# Variants of a minibinder against a SelT/SelW/SelH family protein

The target is a SelT/SelW/SelH family protein from Bacteria candidate phyla.

Target sequence: MPKPTITIEYCDECMYLKPALEAAQKILESYADRVEAVMLKPGHDGVFRVTADKTVIIEMGDEGLPSADRVAHAVSEFLAREKSL

Starting binder sequence: MKRIFAFAQDKNGRAYLLRETEAKPKDVSDVLLEYLQEITRKPGVVAGALVVEDAETGEIELLIVLNLDKNGNAILLDEKKAIKKYREIMKAVQ

All structures and binding outcomes here are computed predictions rather than measurements.

## 1. Mutant L76Y

The starting binder is the reference until a mutant outperforms it. Its L76, on strand 5, rests against target L28 and L40 and forms a backbone hydrogen bond with target V38. In the prediction, L76Y seems to hurt binding. The mutant has no reliable pose, possibly because tyrosine is too bulky for this hydrophobic site.

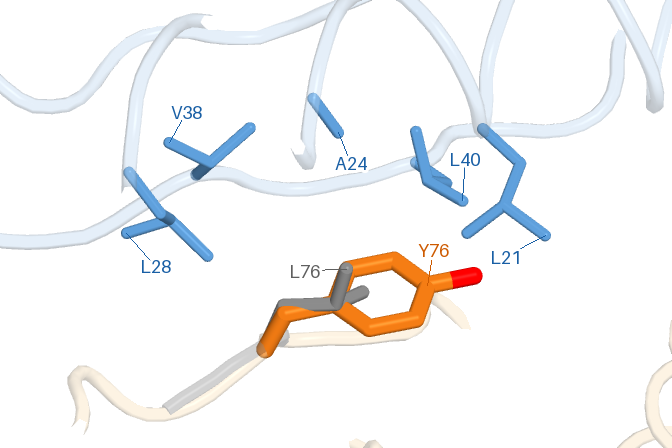
L76Y laid onto the reference pose, with the old side chain gray, the new one orange and target L21, A24, L28, V38 and L40 blue. The close-ups each come from a single predicted structure, whose polar contacts are dashed; the discussion ignores those that don't recur across predictions.

## 2. Mutant G72V

Binder G72, also on strand 5, only grazes target P42. Per the model, G72V probably impairs recognition of the target. No dependable complex emerges, and the backbone here may need the conformational freedom of glycine.

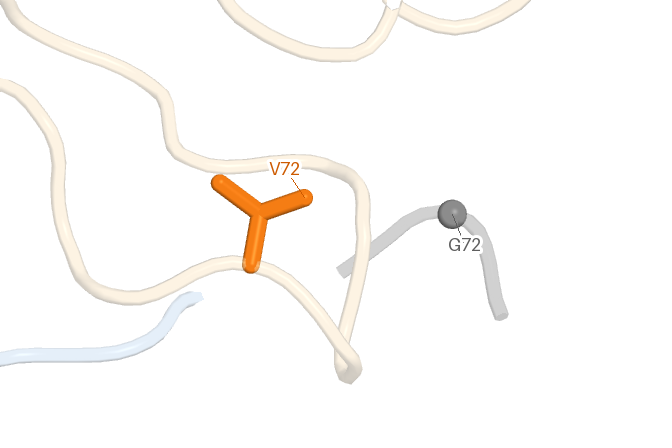
G72V laid onto the reference pose, with no target residue near enough to draw.

## 3. Mutant S29T

Binder S29, in helix 1, has no consistent contact with the target. The S29T form is predicted to perform far better than the reference and takes its place. T29 packs against target K18, which suggests that the added methyl group reaches the aliphatic part of the lysine.

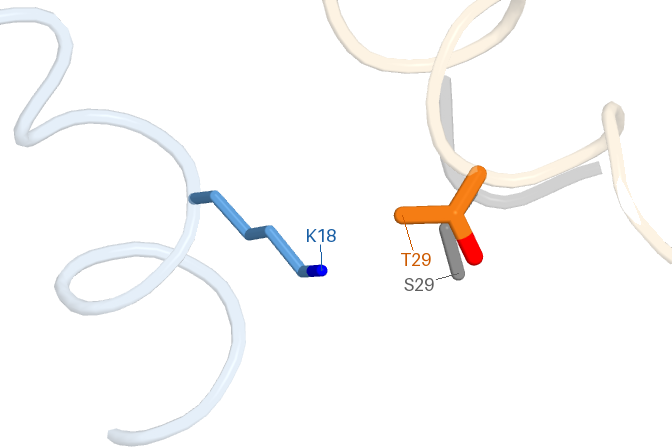
S29T beside target K18.

## 4. Mutant L76K

L76K replaces the binder leucine that lies against target L28 and L40. Placed in the reference, it shifts predicted binding sharply for the worse. The binder cannot be placed with confidence, probably because burying a charge among these leucines is costly.

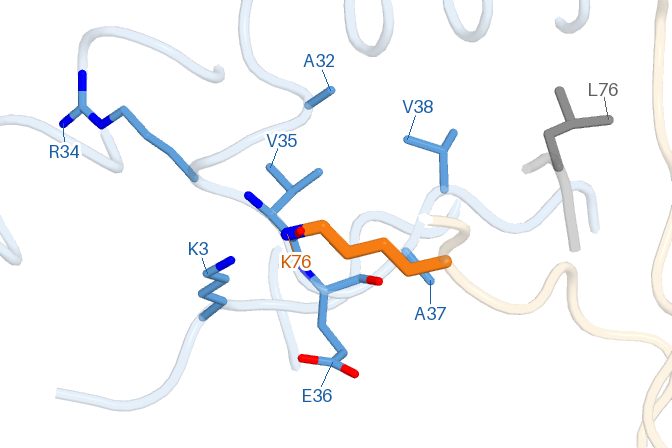
L76K laid onto the reference pose, with target residues including A32, V35, E36 and V38.

## 5. Mutant N73G

Binder N73, on strand 5, lies against target M39 and K41. Once N73G is made, the modelled interaction is severely undermined. G73 only brushes target M39 and L40. Elsewhere, binder L36 loses target L17, while binder L33 gains target L21 and binder K81 forms a salt bridge with target E36. These gains apparently cannot replace the asparagine's packing.

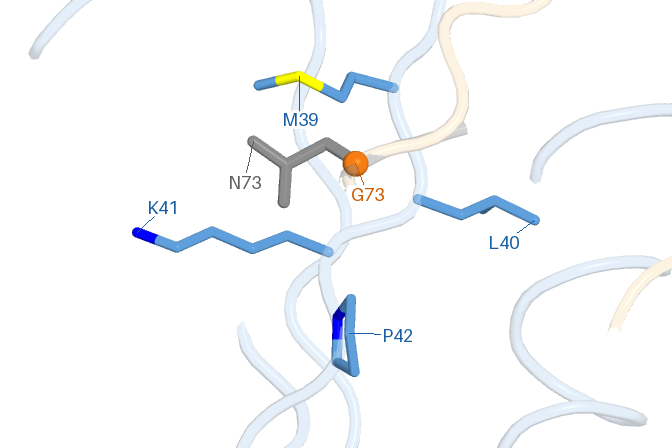
N73G with target M39, L40, K41 and P42.

## 6. Mutant L33R

Binder L33, in helix 1, contacts target L17 and K18. Bearing the L33R substitution, the binder is expected to bind much less strongly. Its position on the target becomes uncertain. A long, positive side chain likely suits neither the nonpolar leucine nor the similarly charged lysine.

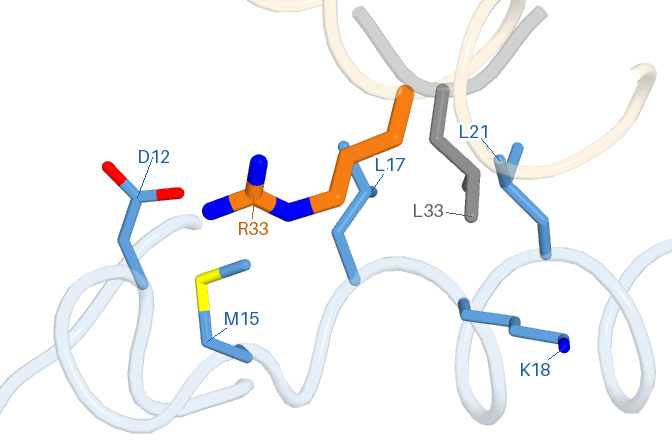
L33R with target D12, M15, L17, K18 and L21.

## 7. Mutant I75L

Binder I75, on strand 5, sits against target M39. In the model, I75L seems to hurt binding badly. L75 keeps that contact and also reaches target A37, so the contacts do not explain the loss.

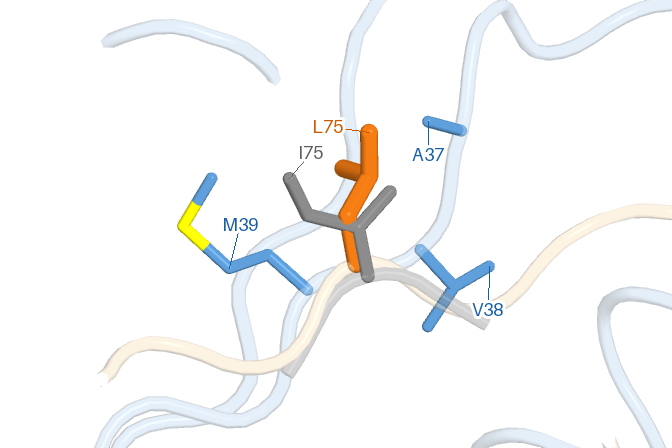
I75L alongside target A37, V38 and M39.

## 8. Mutant N73Q

N73Q adds a methylene to the binder side chain that touches target M39 and K41. Per the model, it probably impairs recognition severely. No trustworthy pose results. Since glycine also fares poorly, the site appears to favor a side chain of about asparagine's length.

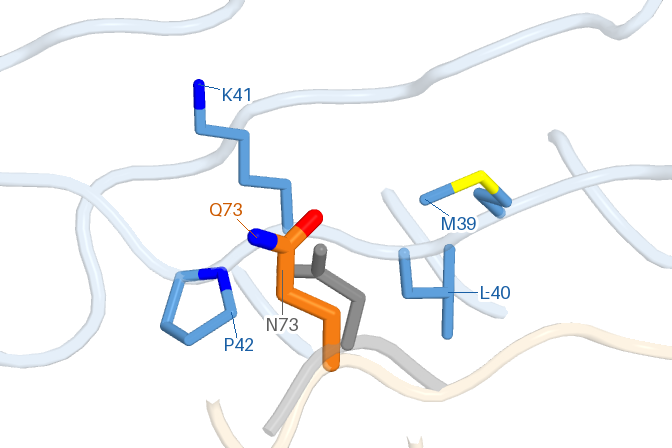
N73Q with target M39, L40, K41 and P42.

## 9. Mutant Q37R

Binder Q37, in helix 1, leans on target L17. The Q37R form is predicted to perform better than the reference, and the change is kept alongside S29T. R37 still touches target L17 and adds a salt bridge to target D12, already the partner of binder R41 in the starting design. The added charge pairing likely accounts for the gain.

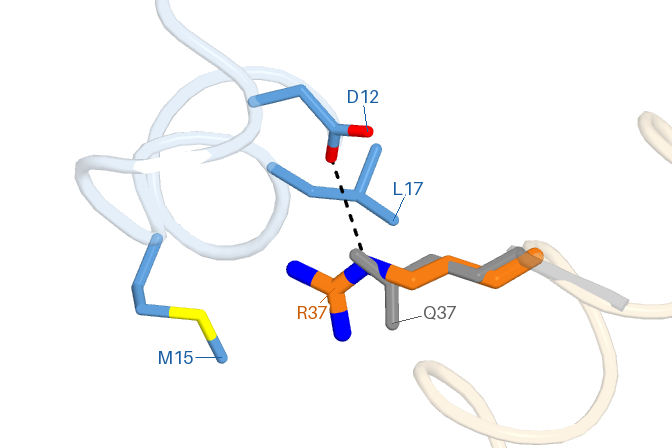
Q37R near target D12, M15 and L17.

## 10. Mutant L33G

L33G removes the binder side chain that meets target L17 and K18. In the reference, it shifts computed binding very unfavorably. G33 hardly reaches target L17, and binder L36 loses its contact with target L21. Lost nonpolar packing is a likely cause, and glycine may also loosen the helix.

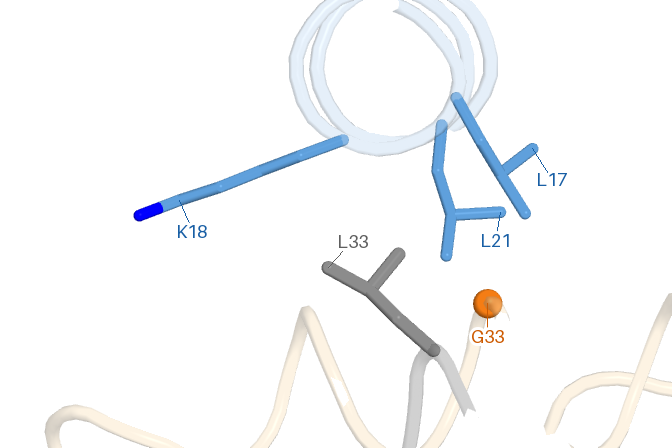
L33G with target L17, K18 and L21.

## 11. Mutant L33V

L33V shortens the same binder leucine, which contacts target L17 and K18. Once it is made, the predicted interaction is strengthened, and this mutant becomes the reference. V33 retains both contacts. Binder T29 now reaches target E22 and binder D30 forms a salt bridge with target K18, although binder D78 stops packing against target A32. A compact hydrophobic residue may let helix 1 settle more closely while preserving the packing that glycine lacks.

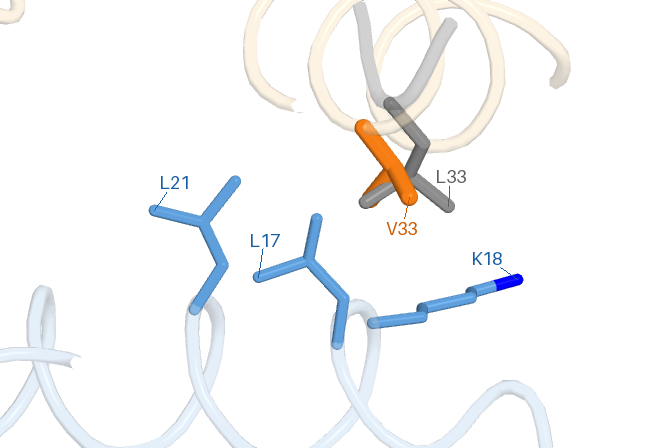
L33V with target L17, K18 and L21.

## 12. Mutant D78P

Binder D78, in the loop after strand 5, makes only glancing contact with target L28 and A32. Bearing D78P, the binder is predicted to bind more strongly, and the change is carried forward. P78 nestles against target A32 and E36. Proline may stiffen the loop, and removing a negative charge near the target glutamate may also help.

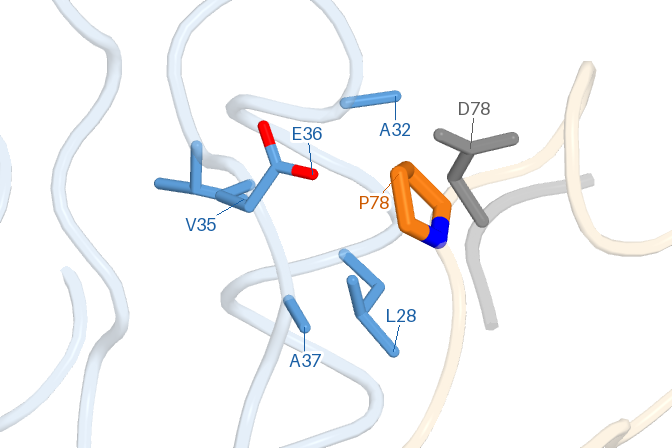
D78P with target L28, A32, V35, E36 and A37.

## 13. Mutant L76G

L76G removes the binder side chain that meets target L28 and L40. By computation, it seems to hurt binding greatly. The backbone hydrogen bond to target V38 survives, but both leucine contacts vanish, suggesting that strand pairing needs the support of hydrophobic packing.

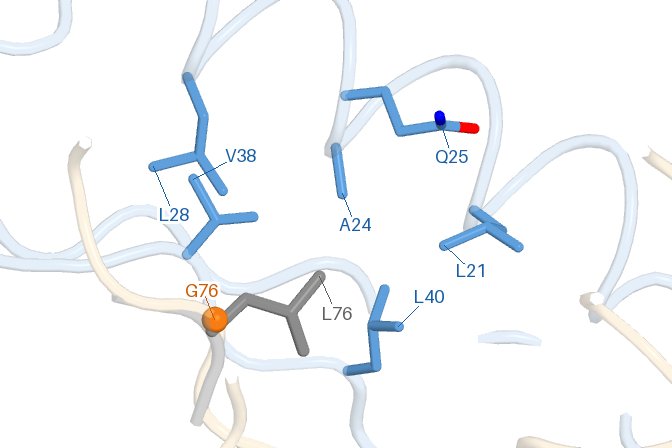
L76G with target L21, A24, Q25, L28, V38 and L40.

## 14. Mutant L36V

Binder L36, in helix 1, packs against target L17 and L21. Per the model, L36V probably leaves recognition intact, and the reference keeps leucine. V36 touches the same residues, so the smaller aliphatic side chain appears sufficient.

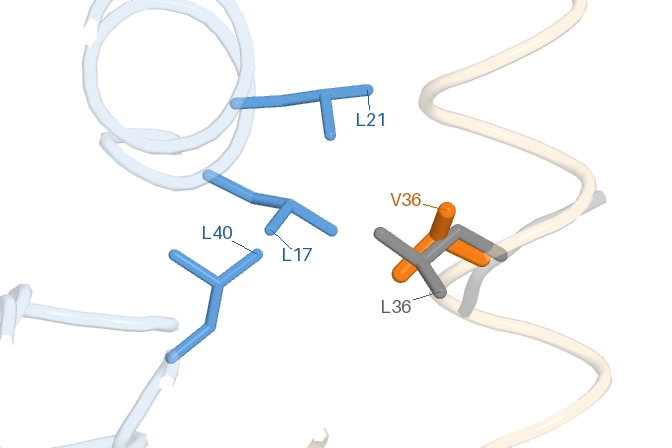
L36V near target L17, L21 and L40.

## 15. Mutant T21G

Binder T21, on strand 2, makes no persistent contact with the target. The T21G form is predicted to perform on a par with the reference and is not adopted. G21 likewise stays off the interface, which probably explains the tolerance.

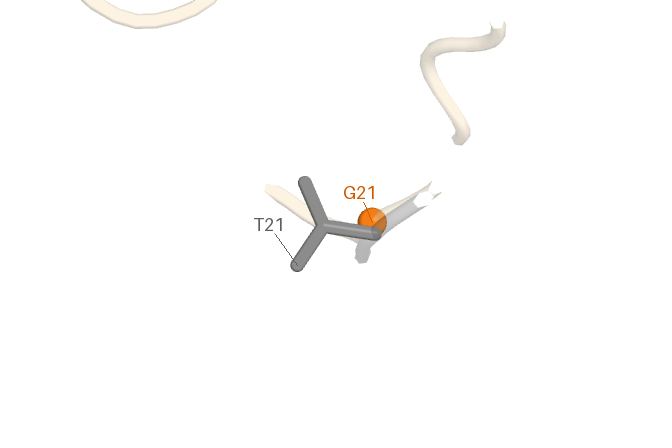
T21G, with no target residue close enough to show.

## 16. Mutant L76Q

L76Q puts a polar amide in place of the binder leucine touching target L28 and L40. Placed in the reference, it shifts modelled binding unfavorably. Q76 keeps target L28 and the backbone bond to target V38, and hydrogen bonds to target Q25, but loses target L40. The polar contact evidently does not repay the lost hydrophobic one.

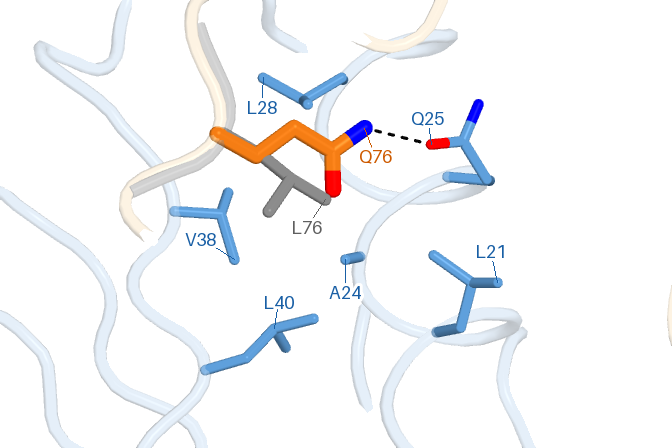
L76Q with target L21, A24, Q25, L28, V38 and L40.

## 17. Mutant I75W

I75W enlarges the binder residue resting on target M39. Once it is made, the predicted interaction is preserved at about the level of the reference, which keeps isoleucine. W75 contacts target T5 as well as M39. With tryptophan tolerated and leucine strongly disfavored, neither size nor hydrophobicity alone explains this position.

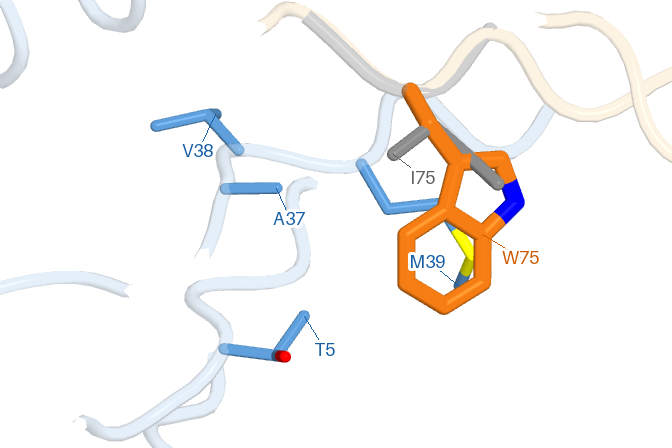
I75W with target T5, A37, V38 and M39.

## 18. Mutant L77V

Binder L77, a loop residue, only skims target L28. Bearing L77V, the binder is expected to bind with about unchanged strength, and the reference stands. V77 makes the same marginal contact, suggesting that neither side chain contributes much.

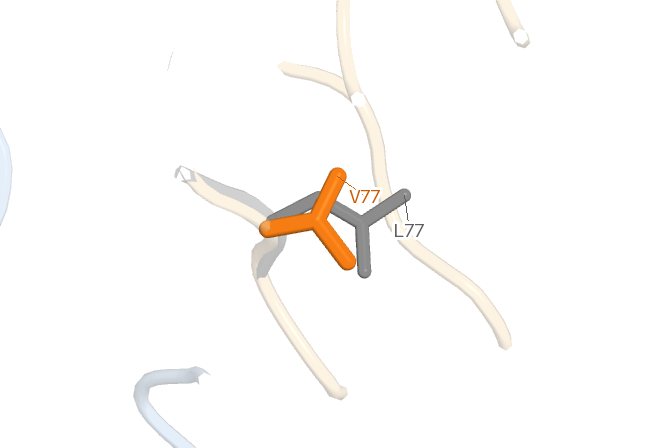
L77V, with no target residue near enough to draw.

## Best design

The best design is S29T+L33V+Q37R+D78P. It has a confidently modelled interface and is predicted to bind far better than the starting binder.

Final binder sequence: MKRIFAFAQDKNGRAYLLRETEAKPKDVTDVLVEYLREITRKPGVVAGALVVEDAETGEIELLIVLNLDKNGNAILLPEKKAIKKYREIMKAVQ

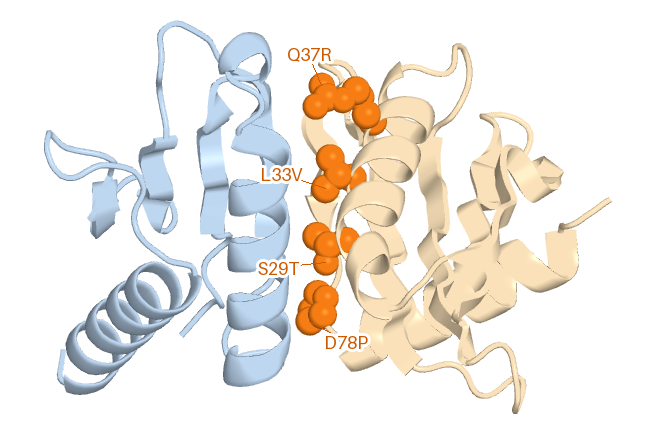
The final complex, with the target pale blue, the binder pale orange and the side chains that differ from the start as orange spheres.

## What the target wants from a binder

The predictions favor an interface carried by binder helix 1 and strand 5. On the helix, they favor threonine at 29 against target K18 and E22, and aliphatic residues over target L17, K18 and L21: valine ahead of leucine at 33, and either at 36. Complementary charges flank this patch, with binder D30 pairing with target K18, and binder R37 and R41 with target D12.

Strand 5 joins a target strand through backbone hydrogen bonds from binder A74 and L76 to target L40 and V38, respectively. Here the predictions favor leucine at 76 against target L28 and L40, asparagine at 73 against target M39 and K41, and isoleucine or tryptophan at 75 over target M39. Beyond the strand, proline at 78 suits target A32 and E36, and binder K81 pairs with that glutamate.

The predictions argue against glycine or arginine at binder position 33, valine in place of G72, glycine or glutamine at 73, leucine at 75, and tyrosine, lysine, glycine or glutamine at 76.